Researcher: The target is a bacterial DUF3833 domain-containing protein.

Target sequence: MQAIVPSWTFFPISNETKGWGIVQDRAGRLTRQFVVTIDGAIDPTGQLTLSEQFHWHDGEQSTRTWVIRSPSQNLYEGKAGDVVGTAFGQAAGNALSWKYVLLLEVEGRKWKVDLDDWMFLQPDEVLINRTKLSKFGFHLGDVTIVFNKQRKE

Starting minibinder: PPFFDFGLLAAAIASAEAEDPRTVRLLLESYLDRADREDAEGRSNPSPAERAFVREIRVTLGR

Folding the sequences together gives this model.
């Protein structure tokens, strides 16, 4: 039996997605805002590469690259340079859940932050994404992002 | 089915984690500020685990 191909269609080359995001602390106070653009490409083996460009409201820019595969239907695995081990994803209906650990350096000290990430596909190619950030079960804050597919001429 | 525009979903996977130590620093500052305020107001009752977590934040931030 051949490897299971995901039931989801990966983007062809040149499709772009834009996201508008906010970060709130655990009391719900706005901490930061950003815009992100994402380009995706699928290689012949079905592996998805996502290239992200972040533009923070304070003028800072950053990038991240994810490499994602689907080992079986509705299951996903991803790797990125700042992710510890493997991110695991599970899809059902209009929902996708990701869980992973992000390794960051804060004031010269390494921090592993737990991410519990949920995405909900909406009509009109809108995607709502909410991520809870925690450490040792203690809530640090939330990231909310709304995505929409960008039209190309 | 129309609920599975996976390209949008795949794109969103990557954006939940802006690699940004400054964001985490700000969230840690906010956590500590709230903990200090509640302690000063006599409403603090942290578990031993939360006390240890707050100490880690203080060491990290130099506070």
């Amino acid at each position: 039996m051949q490897a299971i191909v995901p039931s989801w269609t990966f983007f062809p080359i040149s499709n772009e997605t834009k996201g508008w995001g906010i970060v709130q602390d655990r009391a719900g106070r706005l901490t930061r805002q950003f815009v992100v653009t994402i380009d995706g490409a699928i290689d012949p083996t079905g592996q998805l590469t996502l290239s992200e460009q972040f533009h923070w409201h304070d003028g800072e820019q950053s990038t991240r690259t994810w490499v994602i595969r689907s080992p079986s239907q509705n299951l996903y695995e991803g790797k990125a340079g700042d992710v510890v081990g493997t991110a695991f994803g599970q899809a059902a209906g209009n929902a996708l859940s990701w869980k992973y650990v992000l390794l960051l350096e804060v004031e010269g000290r390494k921090w592993k932050v737990d991410l519990d990430d949920w995405m909900f596909l909406q009509p009109d190619e809108v995607l709502i994404n909410r991520t809870k950030l925690s450490k040792f079960g203690f809530h640090l804050g939330d990231v909310t992002i709304v995505f929409n597919k960008q039209r190309k001429e | 089915p129309p609920f599975f525009d996976f390209g949008l979903l795949a794109a969103a996977i990557a954006s939940a984690e802006a690699e940004d130590p400054r964001t985490v620093r700000l969230l840690l500052e906010s956590y500590l500020d709230r903990a200090d305020r509640e302690d000063a107001e006599g409403r603090s009752n942290p578990s031993p685990a939360e006390r240890a977590f707050v100490r880690e934040i203080r060491v990290t931030l130099g506070r």

Modeller: Every structure and outcome here comes from computational prediction, with nothing measured in a lab.

Researcher: With the starting design as the reference, does the mutant with binder edits Ala14→Pro, Glu19→Arg and Leu28→Lys gain or lose affinity?

Modeller: It loses a great deal of predicted affinity, so the edits are dropped. In the reference, binder Ala14 rests against target Glu52 and binder Leu28 against target Trp111 and Leu140, while binder Glu19 makes little contact. The mutant cannot be placed reliably. Proline may disrupt the first helix, and lysine may put a charge against a nonpolar patch.

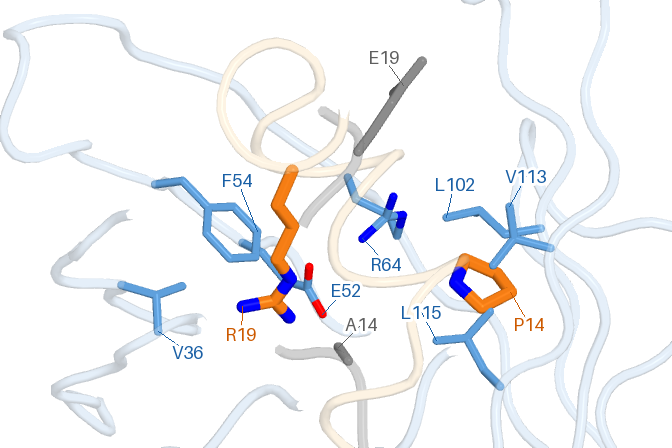
Glu19→Arg and Ala14→Pro laid onto the earlier pose, with old side chains gray, new ones orange and target residues, including Glu52, Phe54 and Arg64, blue. The close-ups each come from a single predicted structure, whose polar contacts are dashed; the text counts only contacts that most of the models share.

Researcher: Is binding impaired by Glu17→Met, Ser30→Gln and Ala35→Val?

Modeller: No, it's predicted to be enhanced, and this mutant becomes the reference. Binder Glu17 sits near target Asp82, a like charge. Methionine removes that pairing, keeps the backbone hydrogen bond to target Arg64 and reaches target Val83, Tyr100 and Leu102. Binder Gln30 keeps serine's hydrogen bond to target Asp25 and adds one to Thr31, while binder Val35 only grazes the target. The added packing and bonding may both contribute.

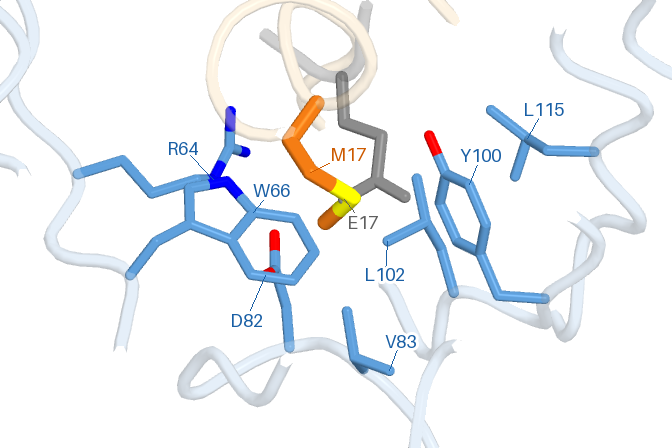
Glu17→Met with target Arg64, Trp66, Asp82 and Tyr100.

Researcher: Do Ala11→Ile, Met17→Phe and Ala49→Ser make a better or a worse binder?

Modeller: A worse one in the prediction, so the reference stays. The pose shifts: binder residue 11 leaves target Thr17 and Ile38 for the patch around Tyr76 and Trp98, and binder residue 17 trades all of methionine's partners for target Thr131. The bulkier side chains may not fit the first helix's old seat. Binder residue 49 remains peripheral.

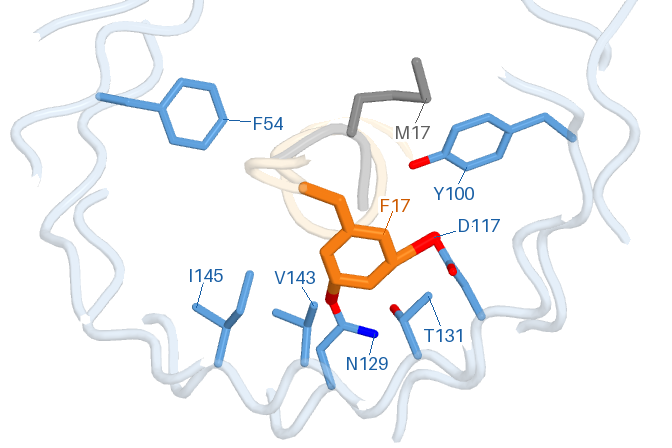
Met17→Phe with target Phe54, Tyr100 and Thr131.

Researcher: Would Leu8→His, Glu19→Trp and Leu28→Trp help or hurt the interaction?

Modeller: They're predicted to hurt, and aren't kept. Binder His8 hydrogen-bonds to target Glu125, and both tryptophans touch more of the target than their predecessors. However, the backbone hydrogen bonds from binder residue 19 to target Arg64 and from binder Ala16 to target Tyr100 disappear. Extra bulk may come at the expense of backbone fit.

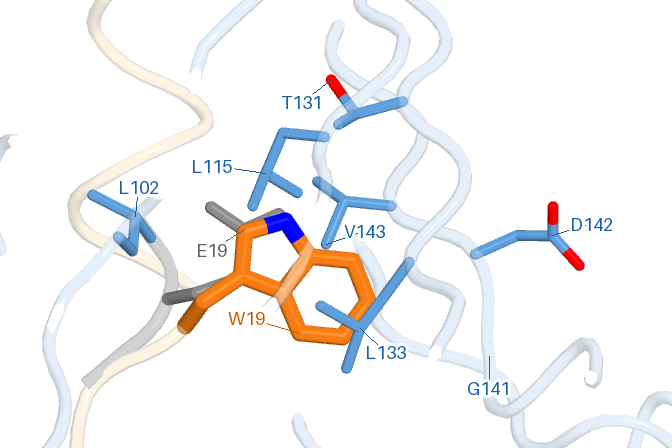
Glu19→Trp with target Leu102, Leu115, Leu133 and Val143.

Researcher: Does the mutant with Ile13→Met, Ala16→Ile, Glu19→Asp and Leu27→Tyr gain or lose affinity?

Modeller: Its predicted affinity falls sharply, and it is set aside. In the reference, binder Ile13 meets target Trp66, Ile68 and Trp98, binder Ala16 bonds through its backbone to target Tyr100, and binder Leu27 lies against target Val23. Larger residues at 16 and 27 could crowd these sites, but there is no dependable mutant pose to check.

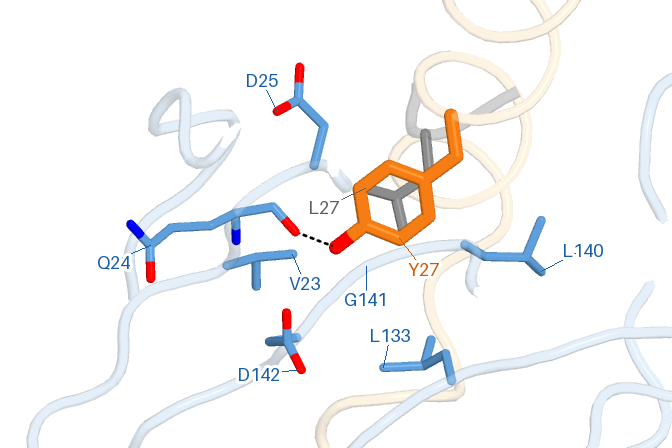
Leu27→Tyr with target Val23, Asp25 and Leu140.

Researcher: Do Leu28→Val, Gln30→Glu and Val35→Met impair binding?

Modeller: Yes, predicted binding is severely impaired, and the reference holds. Binder Gln30 hydrogen-bonds to target Asp25 and Thr31. Glutamate loses both bonds and brings a negative charge beside that aspartate, which plausibly outweighs its new salt bridge to target Arg29. Binder Val28 still touches target Trp111 and binder Met35 hardly engages, though neither edit can be cleared.

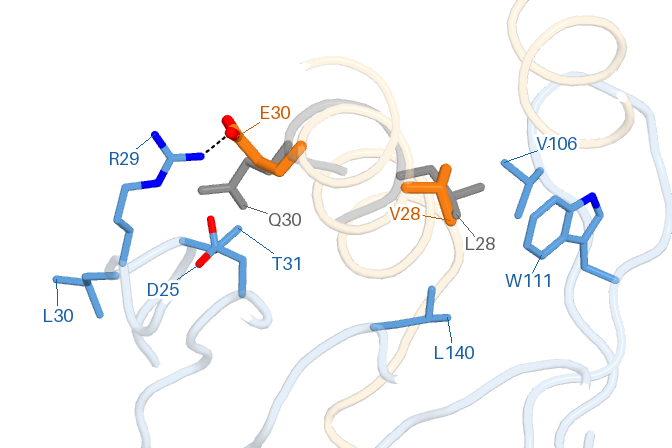
Gln30→Glu and Leu28→Val with target Asp25, Arg29, Thr31 and Trp111.

Researcher: Is the binder better or worse with Ala14→Pro, Ala18→Phe, Arg34→Met and Thr60→Tyr?

Modeller: Far worse as modelled, with no trustworthy placement, so nothing carries forward. In the reference, binder Ala14 nestles against target Leu50, Glu52 and Trp66, binder Ala18 against target Phe34 and Phe54, and binder Thr60 hydrogen-bonds to target Trp111. A helical proline and added rings could spoil these fits, whatever is gained by removing binder Arg34's charge near target Arg26.

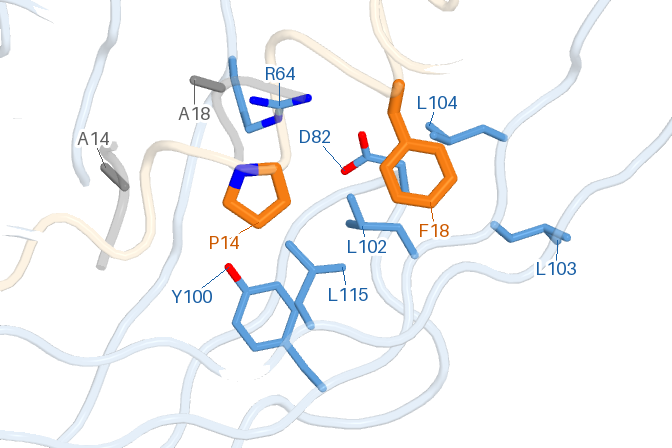
Ala14→Pro and Ala18→Phe laid onto the earlier pose, with target Arg64, Tyr100 and Leu102.

Researcher: Would Leu9→Gln, Ile13→Phe, Ala14→Pro and Leu27→Pro help or hurt?

Modeller: They're expected to hurt badly, and are discarded. The reference uses binder Leu9 against target Tyr76 and Leu96, and binder Ile13 against target Trp66 and Trp98. The mutant's contacts are uncertain. Proline lacks the backbone amide hydrogen that helices rely on, so placing it in both the first and second helices probably undermines them.

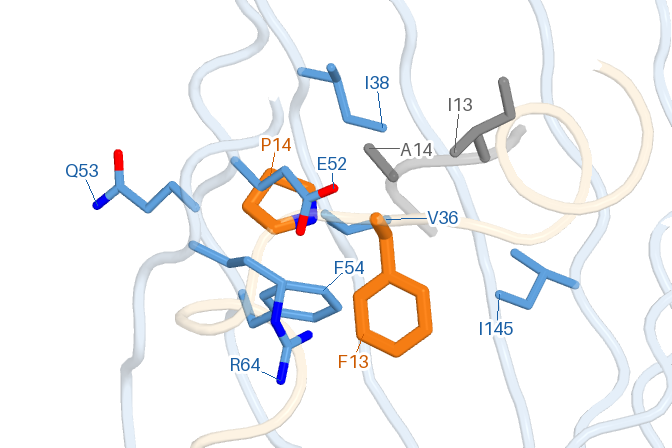
Ile13→Phe and Ala14→Pro superimposed on the earlier pose, with target Ile38, Glu52 and Phe54.

Researcher: Is affinity gained or lost with Pro1→Arg, Ala14→Phe and Gln30→His?

Modeller: Predicted affinity is lost, so the reference is unchanged. The binder shifts, and its residue 14 leaves target Leu50, Glu52 and Trp66 for Asp117, Val143 and Ile145, suggesting that the ring is too big for alanine's niche. Binder His30 keeps the hydrogen bond to target Asp25 but not to Thr31. Binder residue 1 has no lasting contact either way.

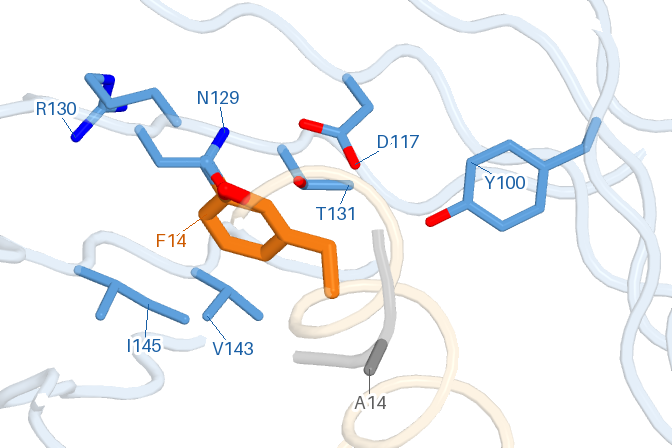
Ala14→Phe with target Asp117, Val143 and Ile145, the old binder laid onto the new pose.

Researcher: Is binding impaired by Ala12→Glu, Arg25→Met, Glu50→Pro and Phe53→Leu?

Modeller: Yes, heavily in the prediction, and the mutant is dropped without a credible pose. Binder Ala12 normally faces target Met119 and Leu127, probably poor company for a charge. Binder Arg25 forms a salt bridge to target Glu107 that methionine cannot make. In the third helix, proline may distort the backbone, and leucine may underfill binder Phe53's site among target Trp111, Phe136 and Phe138.

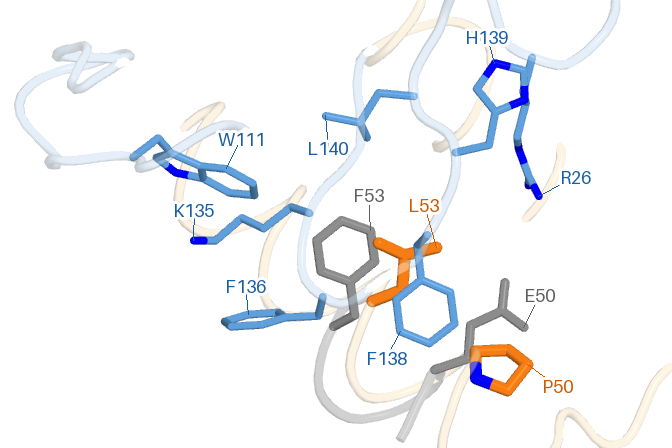
Phe53→Leu and Glu50→Pro laid onto the earlier pose, with target Trp111, Phe136 and Phe138.

Researcher: Do Phe6→Leu, Met17→Glu, Asp20→Ser and Gln30→Ser give a better or a worse binder?

Modeller: Neither; it's predicted to stay comparable, and the reference is retained. Binder Leu6 keeps contact with target Leu48. Binder Glu17 gives up methionine's nonpolar partners but now forms a salt bridge with target Arg64. Binder Ser20 swaps a salt bridge to target Arg32 for a hydrogen bond and removes a like charge near target Glu60, while binder Ser30 loses target Thr31. Gains and losses may cancel.

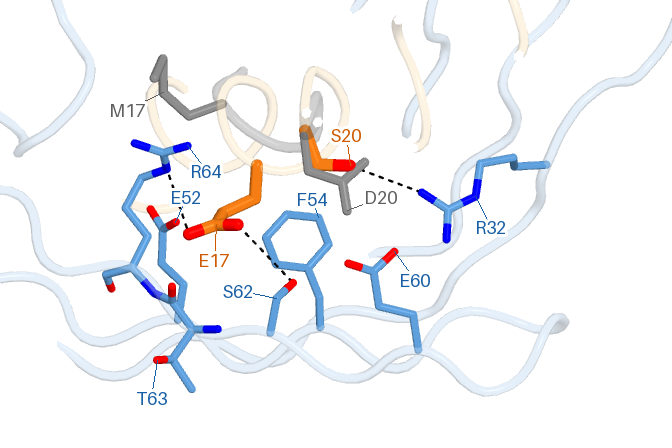
Met17→Glu and Asp20→Ser with target Arg32, Glu52, Glu60 and Arg64.

Researcher: Would Met17→Leu, Pro21→Ser, Arg34→Glu and Ile57→Phe help or hurt?

Modeller: They hurt greatly as computed, and none is kept. In the reference, binder Met17 reaches target Tyr100 and Leu102, binder Pro21 opens the second helix against target Leu104, and binder Ile57 touches target Trp111. Shape changes there may matter more than placing a complementary charge near target Arg26, but without a reliable pose the cause is unresolved.

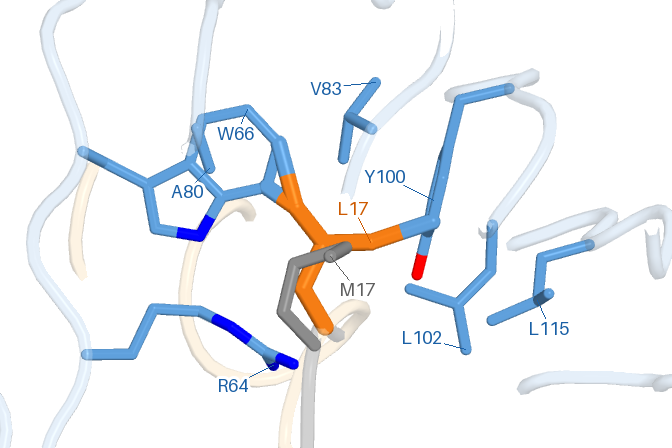
Met17→Leu with target Trp66, Val83, Tyr100 and Leu102.

Researcher: Does the mutant with Pro1→Ile, Arg25→Glu, Glu50→Asn and Phe53→Leu gain or lose affinity?

Modeller: It loses much of its predicted affinity and is rejected, with its placement unclear. Reversing binder Arg25's charge could turn attraction to target Glu107 into repulsion. Binder Glu50 and Phe53 both touch target Phe138 in the reference. Positions 25, 50 and 53 again fare poorly when changed together, now without proline, though their effects can't be separated.

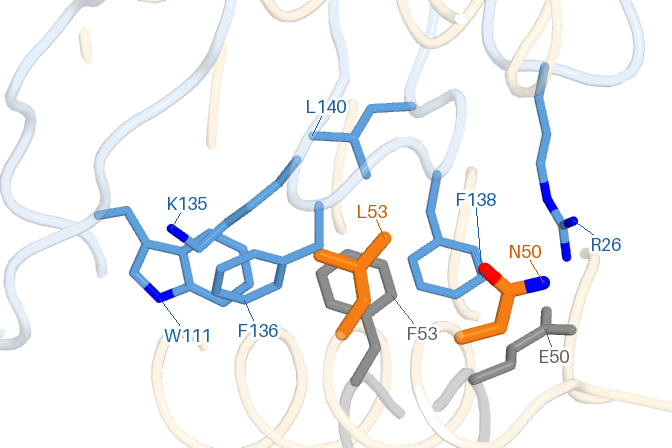
Phe53→Leu and Glu50→Asn overlaid on the earlier pose, with target Trp111, Phe138 and Leu140.

Researcher: Do Leu8→Ile, Leu9→Arg and Leu27→Arg impair binding?

Modeller: Yes, modelled binding is far weaker, and the reference stands. Binder Leu9 lies against target Tyr76 and Leu96, and binder Leu27 against target Val23, Asp25 and Thr31. No convincing complex emerges for the mutant, perhaps because burying arginine's charge where leucine sits is costly.

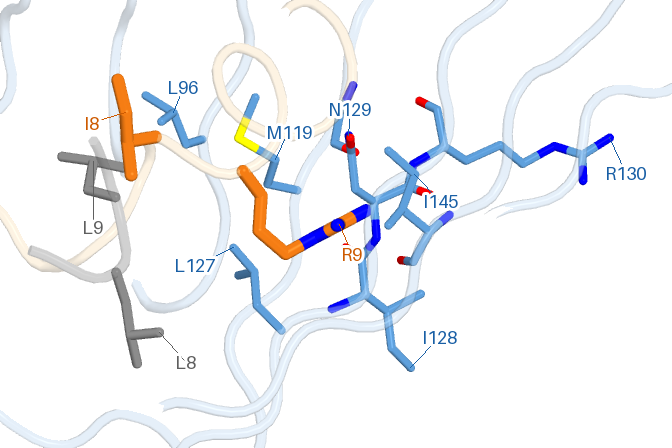
Leu8→Ile and Leu9→Arg laid onto the earlier pose, with target Leu96, Met119 and Leu127.

Researcher: Is the binder better or worse with Pro1→Asn, Phe6→Tyr, Ile13→Leu and Glu19→Ala?

Modeller: Better by prediction, and this mutant becomes the reference. Binder Leu13 exchanges target Trp98 for Leu50 and adds a backbone hydrogen bond to target Trp66. Binder Ala19 keeps only target Leu133, while binder Ala16 takes over the backbone bond to target Arg64. Binder Tyr6 trades target Tyr76 for target Ile13, and binder Asn1 has no steady partner. Removing a charge from nonpolar surroundings and seating the helix more snugly may both help, but no edit is isolated.

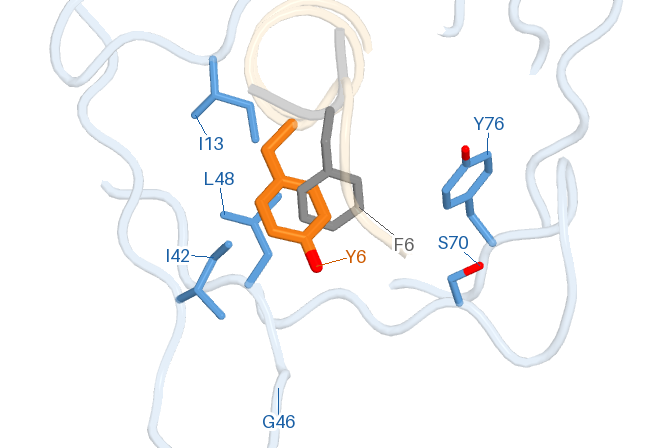
Phe6→Tyr with target Ile13, Leu48 and Tyr76.

Researcher: Would Asp5→Phe, Asp20→Leu and Thr60→Tyr help or hurt?

Modeller: They're predicted to hurt severely, and are left behind. Binder Leu20 touches target Trp56 and Ser62 but forfeits the salt bridge to target Arg32. Binder Tyr60 keeps its neighbors, yet exchanges the hydrogen bond to target Trp111 for a backbone bond to Arg109. Binder residue 5 moves from target Phe11 to Thr9. The lost polar links are a plausible cause.

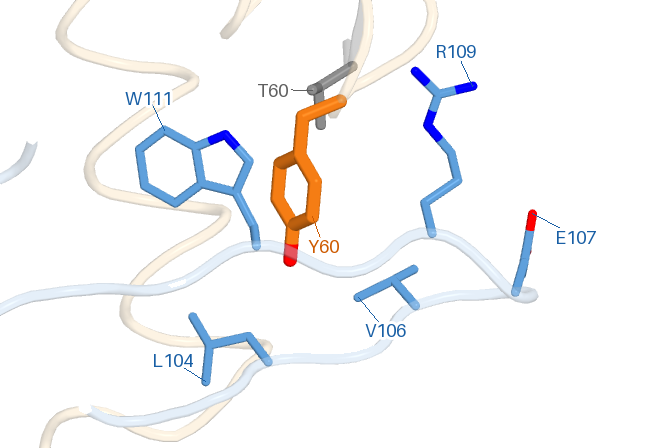
Thr60→Tyr with target Val106, Arg109 and Trp111.

Researcher: Is affinity gained or lost with Leu9→Phe, Arg22→Gln and Leu28→Val?

Modeller: Computed affinity is lost, so the reference remains. Binder Arg22 forms salt bridges with target Asp58 and Glu60, whereas glutamine offers that pair only a hydrogen bond to Asp58. This may be the main cost, since binder Phe9 stays in much the same nonpolar patch and binder Val28 still meets target Trp111.

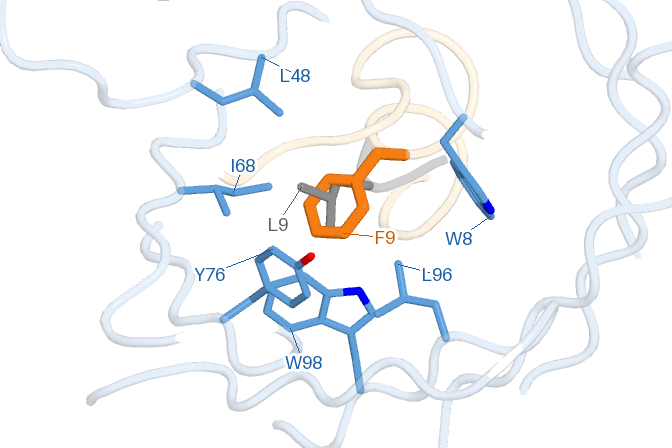
Leu9→Phe with target Ile68, Tyr76, Leu96 and Trp98.

Researcher: Is binding impaired by Asp5→Leu, Ile57→Phe and Thr60→Tyr?

Modeller: Yes, greatly in the prediction, and the edits are dropped. Binder residue 5 moves from target Phe11 to Tyr76, binder Phe57 adds target Phe138, and binder Tyr60 still hydrogen-bonds to target Trp111. Binder residues 25 and 60 both lose target Val106. The rings may crowd the area, but the contacts don't explain so large a fall.

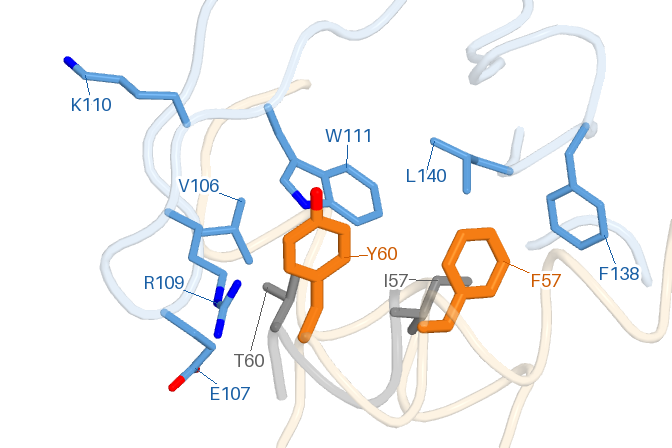
Thr60→Tyr and Ile57→Phe with target Val106, Trp111 and Phe138.

Researcher: Do Tyr6→Trp, Ala19→Gly, Val24→Ala and Val59→Ile make a better or a worse binder?

Modeller: A far worse one as predicted, so the reference is kept. Binder Val24 sits against target Leu104, Val106 and Val113, where alanine could leave a gap, and glycine may loosen the loop beside target Leu133. The other edits add bulk near target Leu48 and Arg109. The mutant's pose is too uncertain to tell which matters.

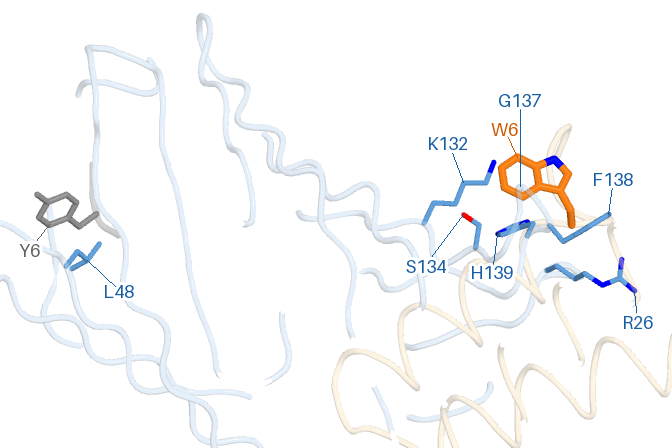
Tyr6→Trp laid onto the earlier pose, with target Arg26, Leu48 and Phe138.

Researcher: Which design is best overall?

Modeller: The current reference, which is predicted to bind far better than the start and has a confidently modelled interface. It carries Glu17→Met, Ser30→Gln and Ala35→Val, plus Pro1→Asn, Phe6→Tyr, Ile13→Leu and Glu19→Ala.

Final sequence: NPFFDYGLLAAALASAMAADPRTVRLLLEQYLDRVDREDAEGRSNPSPAERAFVREIRVTLGR

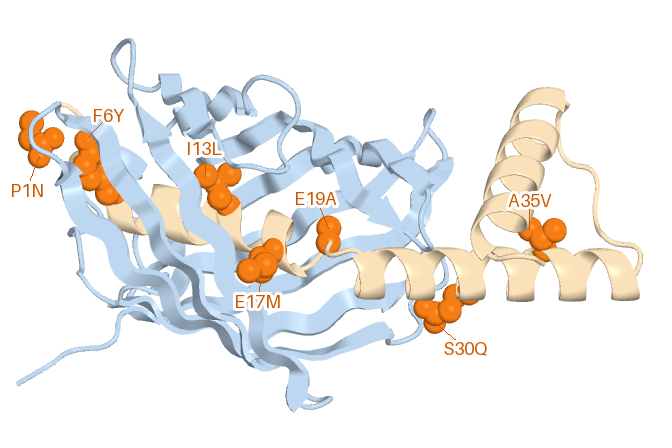
The whole final complex, with the target pale blue, the binder pale orange and side chains that differ from the start as orange spheres.

Researcher: What does this target want from a binder?

Modeller: The edits come in groups, so each position's preference is an inference. On the binder's first helix, the predictions favor leucines at 9 and 13 against the nonpolar strand surface around target Trp66, Ile68 and Tyr76, with small alanines at binder positions 12, 14, 16 and 18 and in the loop at 19. Methionine suits binder position 17, although glutamate is comparable in one combination.

On the second helix, they favor nonpolar binder Val24, Leu27 and Leu28, bordered by matched polar partners: binder Arg22 with target Asp58 and Glu60, binder Arg25 with target Glu107, and a neutral hydrogen-bonding residue such as binder Gln30 with target Asp25. Just before that helix, binder residue 20 fares best as a polar partner for target Arg32. On the third helix, they favor aromatic binder Phe53 among target Trp111, Phe136 and Phe138, with the more compact binder Ile57 and Thr60 alongside.

The predictions disfavor new prolines within helices, charges at binder positions 9, 12, 27 and 28, an acid beside target Asp25, and large rings at binder positions 14, 18, 57 and 60. They favor close fit and matched chemistry over added bulk.